The target was the nitrite reductase small subunit NirD from Paenibacillaceae, possibly one domain of it: MEQYIVGQISEFPERRGKIFKMGELELAMFKLSDGTVKAVENSCPHKQGKLSEGIVCDGHVYCPLHDWKINLTNGLVQDPDEGCVKTYEVTVESNGNVVLHIDASRLKVS
The binder was an antibody Fv, shown as its heavy chain (HC) and then its light chain (LC): VH: QVQLQESGPGLVAPSQSLSITCTVSGFSLTRYIMNWVRQPPGKGLEWLGMILSSGGALYNSALKSRLSISKDNSKSQVFLKMNSLHTDDTARYYCARMTPFSQYYWGQGTTLTVSS VL: DIVLTQSPASLSASVGETVTITCRASGNISDLDAWYQQKQGKSPQLLVYSTDFLADGVPSRFSGSGSGTQYSLKINSLQPEDFGSYYCQHQDKAHLTFGGGTKLEIK

Folding the sequences together gives this model.
């Protein structure tokens, strides 16, 4: 597992997600009301809507295209719809650093 | 205090190779992505490539066959190598830490002139 | 590959005027990663990130906006220190690109 600093917690907006890009990877990252940060792939399973543009409520993001509700902790699409998105582990350090934890094999380089 | 400083040969003949070193301070290369960007005189910015904290590198596809980016974490140095130089490679070369949010840091750049 | 086209390539304006610089992407993008200011002989300096967020220390007279293929940097009430070159930047997966630049000159 490799660690990447993606920014400071103070840089995360209250009203929309932040996009993180590295190689082929594009993530939507969301600061929740409890101070945690969740990261999911930035593509809704339905029609590839950009989740970073979605509305966040109660630990869920709503896809902007068709309002599919996606749990940010586990990546599961909520009833009545079906599907999932990949999730990525993010921690917030005491100094405010937001750290993405990822296996280097999931990063497509060269 | 985050600082980035490029150093290179200044003047190189065509067909030779370029080697530029970026020395950083105020942060560890083990947790950050580093980028190389160049700017020909009077022209715009051109991205050359990046090196991930793991040491994997990504390159501008137009230049990929001539580029190599590497680093030495213990020396806090990032290296840019470019083979088969042309006069079109004359530019100011920058290293930059471009974390996607507001933490963007650029070196002052170093000028390379490719001339016969 | 996404290509960024800035317009205008150059712009003359007076102190106190409001100007808008545009950056068009060749296809839809989720966000424009950055706007930079570059003064003659200096490194680029970040102004705006993620379309519309001001970098620390940037005056509120700067603002970014846009979506899809159309993005803008607006400078209200130009000051003498605002003259220079401006670049937009985007990363599309493994490829990072800059716009061609806009030179803002005093009229």

Residues were numbered sequentially along each chain shown, not by an antibody numbering scheme. All structures were computer models, and the effect of each mutation was likewise calculated from the modelled interface, not measured at the bench.

The site on the target combined a greasy strand surface with many charges. Ile5, Val6, Phe20, Met22 and Val109 offered nonpolar contacts; Glu2, Glu11, Glu24, Glu53 and Glu93 were acidic; Arg15, Arg16, Lys18, Lys21 and Lys50 were basic. In the starting model, the heavy chain covered Gln3 to Glu11, Phe20 and Val109, while the light chain faced mainly the basic residues. This starting antibody was the first baseline.

The first mutant altered the binder by HC R31V + HC T99H + LC F53V, in CDR-H1, CDR-H3 and CDR-L2. Its predicted grip on the target was thereby loosened severely, so the baseline stayed. In the baseline, HC Arg31 hydrogen-bonded to target Gln3, formed a salt bridge with Glu93, and met Ile5 through both packing and a backbone-to-backbone hydrogen bond. HC Thr99 only grazed Ile5 and Val6, and LC Phe53 packed against Pro13. The mutant had no reliably modelled pose, so its new contacts could not be read. Valine cannot replace arginine's charge, which may have contributed, but three mutations made together cannot be ranked by blame.

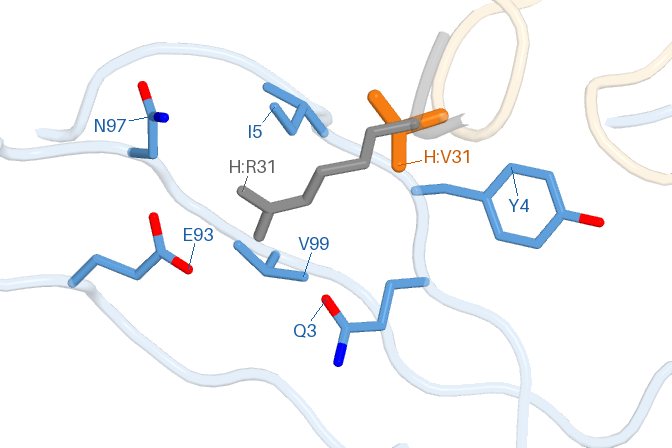
Close-up of HC R31V, with the old side chain in gray, the new one in orange, and target residues including Gln3, Ile5 and Glu93 in blue. Only one of the repeated predictions is pictured each time, with dashes for its possible hydrogen bonds; only those that persist from model to model count as bonds in the text.

The next mutant carried HC R31T alone. Its predicted binding outlook was strongly negative, and the baseline was kept. The CDR-H1 arginine was the same one that bridged Gln3, Ile5 and Glu93. Once again the model gave no trustworthy placement for the replacement. Threonine is polar but short and uncharged, so the likely loss was the salt bridge to Glu93. Here the effect belonged to position 31 alone.

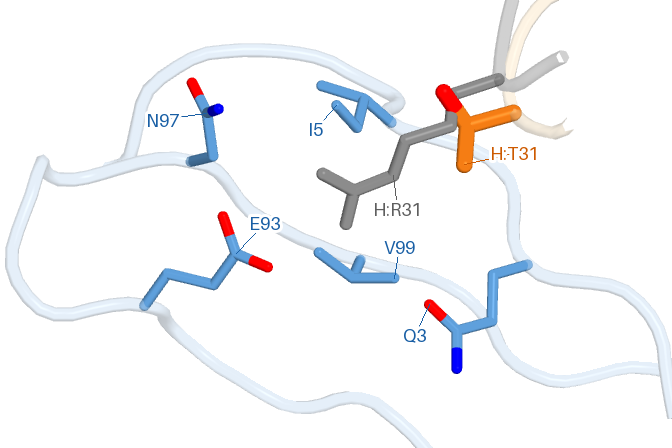
Close-up of HC R31T, with target residues Gln3, Ile5 and Glu93 among those drawn.

Should HC F101E be adopted, the target was predicted to be held about equally tightly; the baseline was unchanged. HC Phe101, in CDR-H3, had packed across target Val6, Gly7, Glu11, Phe12 and Lys18. Glutamate kept only a slight touch on Lys18. Its neighbor HC Pro100 gained packing on Ile5 and Gly7 but gave up Phe20. That shift may have offset the lost aromatic surface. A wide set of contacts in a model is not always a costly one to lose.

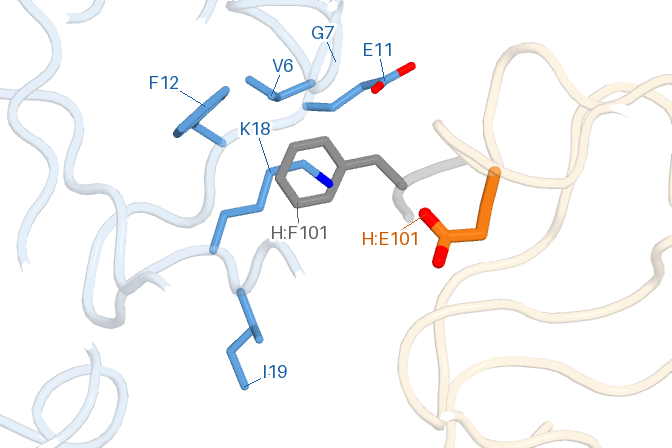
Close-up of HC F101E, with target residues Val6, Gly7, Glu11, Phe12 and Lys18 among those drawn.

After HC S53E, the affinity for the target was predicted to be far lower, and the baseline remained. HC Ser53 sat in CDR-H2, where it packed on target Tyr4. The mutant had no dependable pose, so its contacts did not explain the result. Glutamate is larger than serine and negatively charged, and either property may have been unwelcome at this spot.

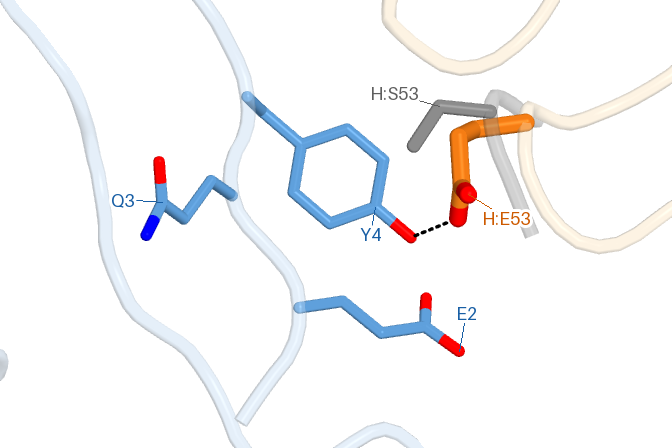
Close-up of HC S53E, with target residues Glu2, Gln3 and Tyr4 drawn.

The takeaway for HC T30N + LC D31Y + LC D52E was that predicted binding held steady, and the baseline was not replaced. HC Asn30, in CDR-H1, grazed Gln3 just as threonine had. In CDR-L1, LC Asp31 had formed a salt bridge with Arg16 and packed on Ile19; tyrosine kept Ile19, packed on Lys21 and Glu26, and hydrogen-bonded to both. In CDR-L2, LC Asp52 had formed salt bridges with Arg15 and Arg16, but glutamate held no steady contact, despite having the same charge. Elsewhere, HC Gln103 gained a hydrogen bond to Glu11, while HC Ser102 lost its backbone hydrogen bond to that residue, LC Ser50 lost its own to Arg16, and LC Phe53 left Pro13. The gains and losses may have roughly balanced, though the separate effects stayed hidden.

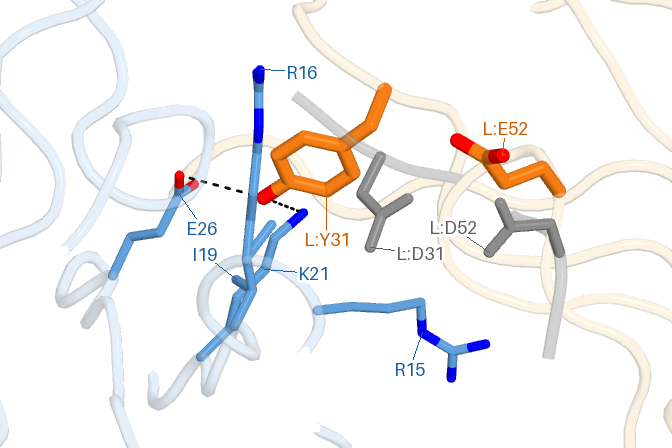
Close-up of LC D31Y and LC D52E, with target residues Arg15, Arg16, Ile19, Lys21 and Glu26 drawn.

Binding to the target under LC D31R was predicted to be greatly improved, and this mutant became the new baseline. The CDR-L1 aspartate had paired with Arg16, so arginine reversed the charge and sat near a like charge. Yet its side chain also hydrogen-bonded to the backbone of Gly17 and Ser52, formed a salt bridge with Glu53, and packed on Glu53 and Ile19. These new partners probably outweighed the repulsion from Arg16. HC Leu58 also gained packing on Gly23, LC Tyr49 a hydrogen bond to Lys18, and LC Lys93 packing on Glu24, while LC Ser50 lost its backbone hydrogen bond to Arg16.

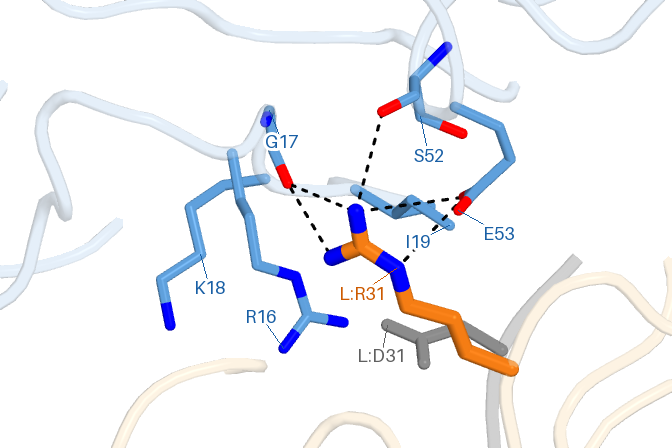
Close-up of LC D31R, with target residues Arg16, Gly17, Ile19, Ser52 and Glu53 among those drawn.

The binder was next altered by HC G56R + LC F53D. Its grip on the target was predicted to be tightened, and the mutant was carried forward as the baseline. In CDR-H2, HC Gly56 had merely grazed Val109; arginine formed a salt bridge with Glu24. In CDR-L2, LC Phe53 had packed on Pro13 and Arg16; aspartate formed a salt bridge with Lys18. Both mutations matched opposite charges, a plausible reason for the gain, but neither was tested alone. HC Ser53 also gained a side-chain hydrogen bond to the backbone of Gln3, whereas HC Leu52 lost Val109 and LC Tyr49 lost its hydrogen bond to Lys18.

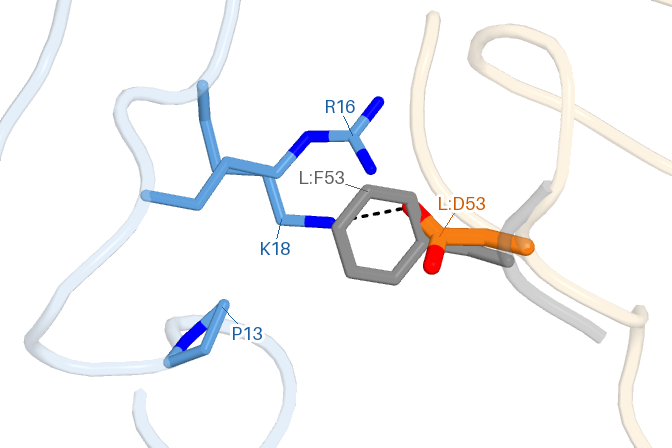
Close-up of LC F53D, with target residues Pro13, Arg16 and Lys18 drawn.

HC R31T was then tried again, now on the improved baseline. The predicted binding outlook was negative, if less severely than before, and the baseline stayed. This time the pose was readable. Threonine kept the backbone-to-backbone hydrogen bond with Ile5 and packed on Ile5 and Gln3, but it lost the arginine's hydrogen bond to Gln3 and salt bridge with Glu93. HC Ser53 also lost its hydrogen bond to the Gln3 backbone. The missing positive charge was again the likeliest cause.

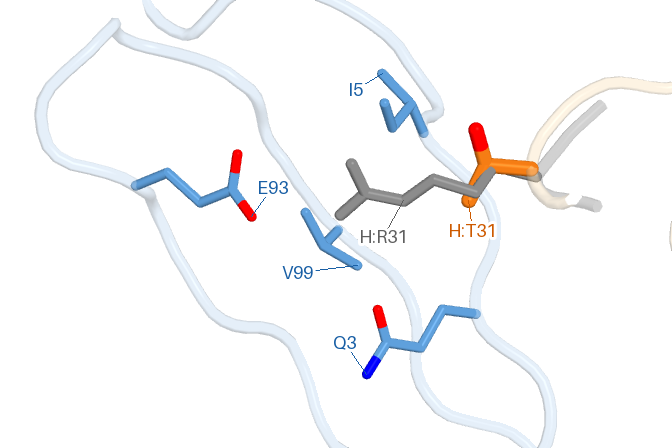
Close-up of HC R31T on the later baseline, with target residues Gln3, Ile5, Glu93 and Val99 drawn.

Should HC S54G + HC F101T + LC A94N be adopted, the target was predicted to be held more tightly; this mutant became the baseline. In CDR-H2, HC Ser54 had packed on Glu2, and glycine only brushed Glu2 and Tyr4. In CDR-H3, HC Phe101 had packed on Gly7, Phe12 and Lys18, and threonine kept just Gly7. In CDR-L3, LC Ala94 had skimmed Gly23 and Glu24, whereas asparagine packed on Gly23 and hydrogen-bonded to both the backbone and side chain of Glu24. HC Pro100 gained a backbone hydrogen bond to Lys18. Against that, HC Arg56 lost its salt bridge with Glu24, LC Arg31 its packing on Glu53, and LC Gln91 a hydrogen bond to the Gly23 backbone. Asparagine's polar side chain may have helped, but the three mutations were never separated.

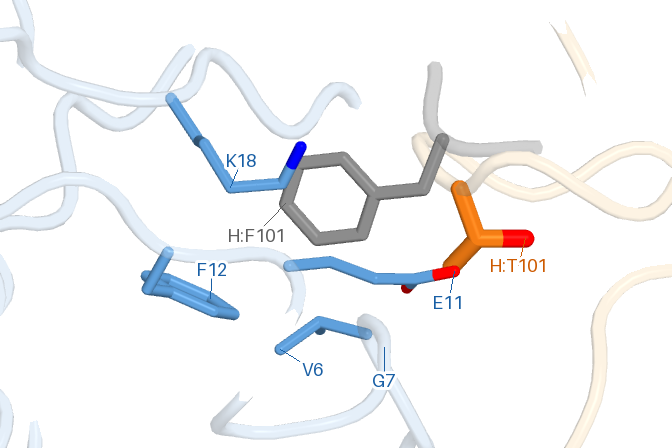
Close-up of HC F101T, with target residues Val6, Gly7, Glu11, Phe12 and Lys18 drawn.

After HC R56A + HC S102G + LC N94S, the affinity for the target was predicted to be about the same, so the baseline held. HC Arg56 now hydrogen-bonded to the Ala104 backbone and packed on Leu107 and Val109; alanine had no steady contact. HC Ser102, in CDR-H3, had made backbone and side-chain hydrogen bonds to Glu11, and glycine made none. LC Ser94 only grazed Gly23 and Glu24, without asparagine's hydrogen bonds. HC Pro100 also lost its backbone hydrogen bond to Lys18. In partial compensation, perhaps, HC Thr101 packed on Glu11 and Phe12 and hydrogen-bonded to Glu11, and LC Asp56 no longer sat near that like-charged residue.

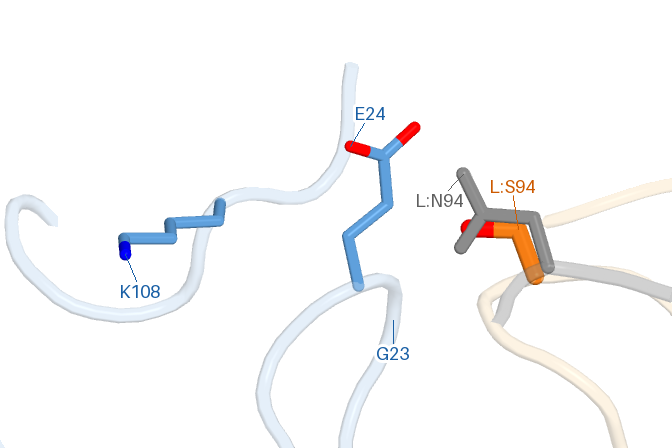
Close-up of LC N94S, with target residues Gly23, Glu24 and Lys108 drawn.

The takeaway for HC S102R was that predicted binding deteriorated badly, and the baseline was retained. The CDR-H3 serine had held Glu11 by backbone and side-chain hydrogen bonds. Arginine carries a charge opposite to Glu11, yet the mutant had no reliable pose. Its much greater bulk is a possible reason, though no contacts were available to confirm it.

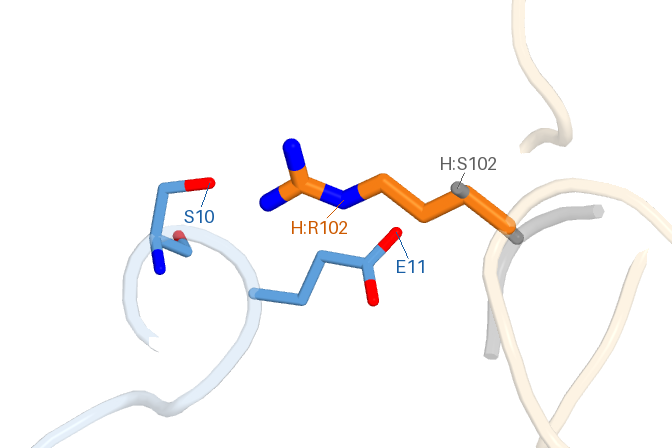
Close-up of HC S102R, laid onto the earlier design's pose, with target residues Ser10 and Glu11 drawn.

Binding to the target under HC Y32F was predicted to be preserved, and the baseline did not change. This CDR-H1 mutation removed only a hydroxyl group. Tyrosine had packed on Ile5, and so did phenylalanine, which suggests that the aromatic ring mattered more than the hydroxyl.

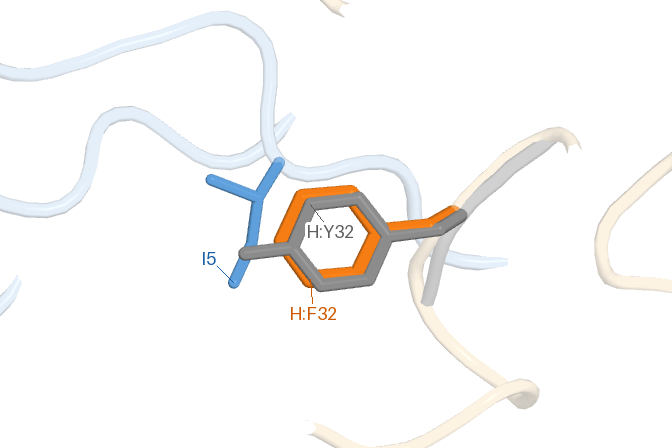
Close-up of HC Y32F, with target residue Ile5 drawn.

The binder was altered by LC D53S, and its predicted grip on the target was kept about as it was; the baseline remained. The CDR-L2 aspartate, once paired with Lys18, now only grazed Arg16. Serine had no steady contact. With so little contact to lose, a small effect was unsurprising.

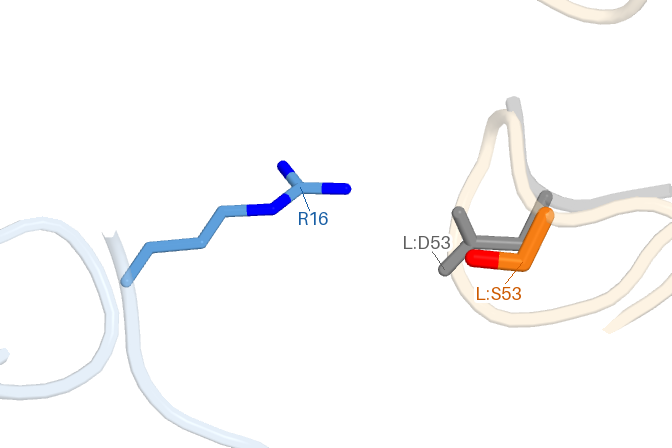
Close-up of LC D53S, with target residue Arg16 drawn.

For HC G54K, the predicted binding outlook was negative, and the baseline was kept. Glycine in CDR-H2 had only brushed Glu2 and Tyr4, while lysine packed on Glu2, its opposite in charge. HC Arg31 also gained packing on Gln3, and HC Ser53 a hydrogen bond to Glu2. However, HC Ser53 lost its hydrogen bond to the Gln3 backbone, HC Leu52 its packing on Tyr4, and HC Pro100 its backbone hydrogen bond to Lys18. The larger side chain may have disturbed these neighbors at a cost the new charge contact did not repay.

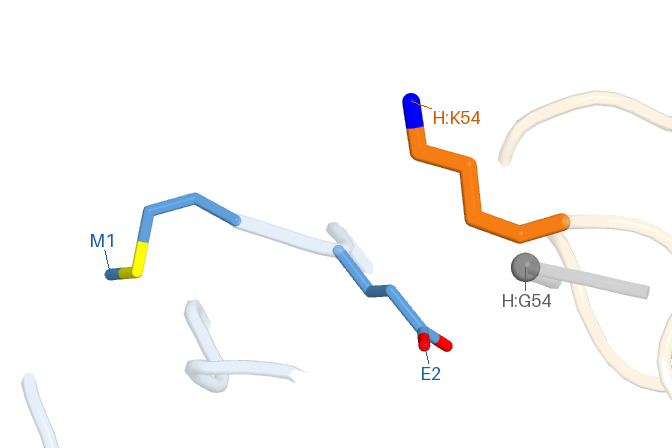
Close-up of HC G54K, with target residues Met1 and Glu2 drawn.

Should HC R56A + HC P100F be adopted, the target was predicted to be held about equally tightly, so the baseline stood. HC Ala56 only grazed Val109, losing arginine's contacts with Ala104 and Leu107. In CDR-H3, HC Phe100 kept the backbone hydrogen bond to Lys18 and packing on Phe20, added Lys21, and gave up Val6. HC Gly54 gained a backbone hydrogen bond to Glu2, while HC Ser102 lost its own to Glu11. The large aromatic ring may have made up for the losses, but the pair was not separated.

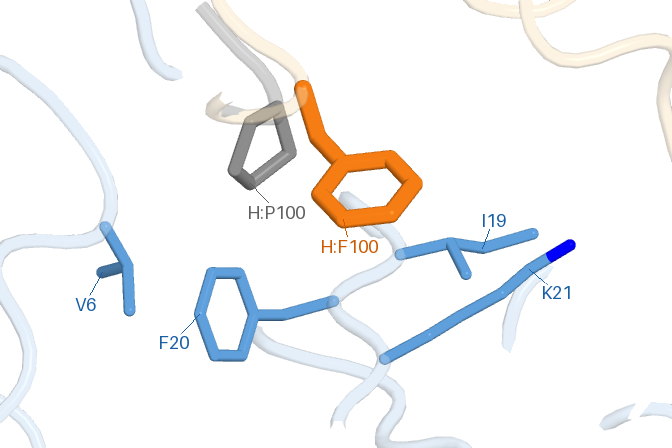
Close-up of HC P100F, with target residues Val6, Phe20 and Lys21 among those drawn.

The overall best was therefore the mutant that brought in HC S54G + HC F101T + LC A94N, on top of LC D31R, HC G56R and LC F53D. It was predicted to bind far better than the starting antibody: VH: QVQLQESGPGLVAPSQSLSITCTVSGFSLTRYIMNWVRQPPGKGLEWLGMILSGGRALYNSALKSRLSISKDNSKSQVFLKMNSLHTDDTARYYCARMTPTSQYYWGQGTTLTVSS VL: DIVLTQSPASLSASVGETVTITCRASGNISRLDAWYQQKQGKSPQLLVYSTDDLADGVPSRFSGSGSGTQYSLKINSLQPEDFGSYYCQHQDKNHLTFGGGTKLEIK

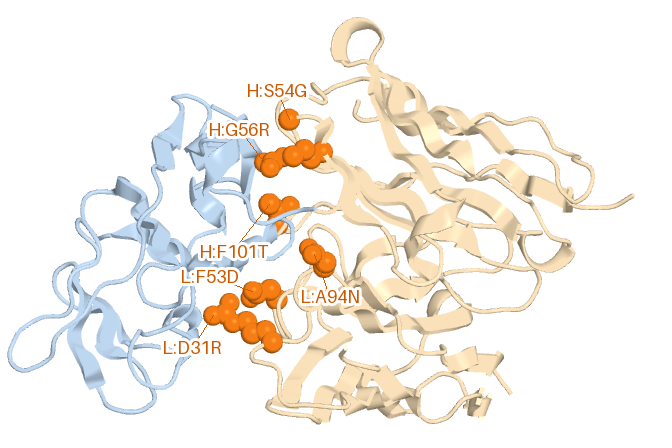
The whole final complex, with the target in pale blue, the binder in pale orange, and side chains that differ from the start as orange spheres.

For this target, the predictions favor a positively charged anchor at each side of the interface. HC position 31 wanted arginine, to reach Gln3 and Glu93; threonine was worse on two baselines. LC position 31 also favored arginine, which engaged Glu53 and the backbone of Gly17 and Ser52, and this was the clearest single gain. Between them, HC position 32 needed an aromatic ring against Ile5, with or without its hydroxyl.

Small residues suited the tight spots. The predictions favor serine at HC 53, near Gln3 and Tyr4, and advise against glutamate. They favor serine at HC 102, beside Glu11, and advise against arginine; glycine appeared only in a neutral combination. At HC 54, glycine was preferable to lysine, even with Glu2 nearby.

Other positions were more forgiving or less certain. HC 101 did not need its phenylalanine, and LC 53 tolerated serine in place of aspartate. HC Arg56 and LC Asn94 arrived in improved combinations, but replacing them in later combinations cost little, so their individual value remains open. LC Asp33 and LC Asp52 paired with Lys21 and Arg16 in the final model; the first was never varied, and the second only in company. The broader lesson is that matching charges helps only where the side chain also fits, and that each new contact must be weighed against those its neighbors lose.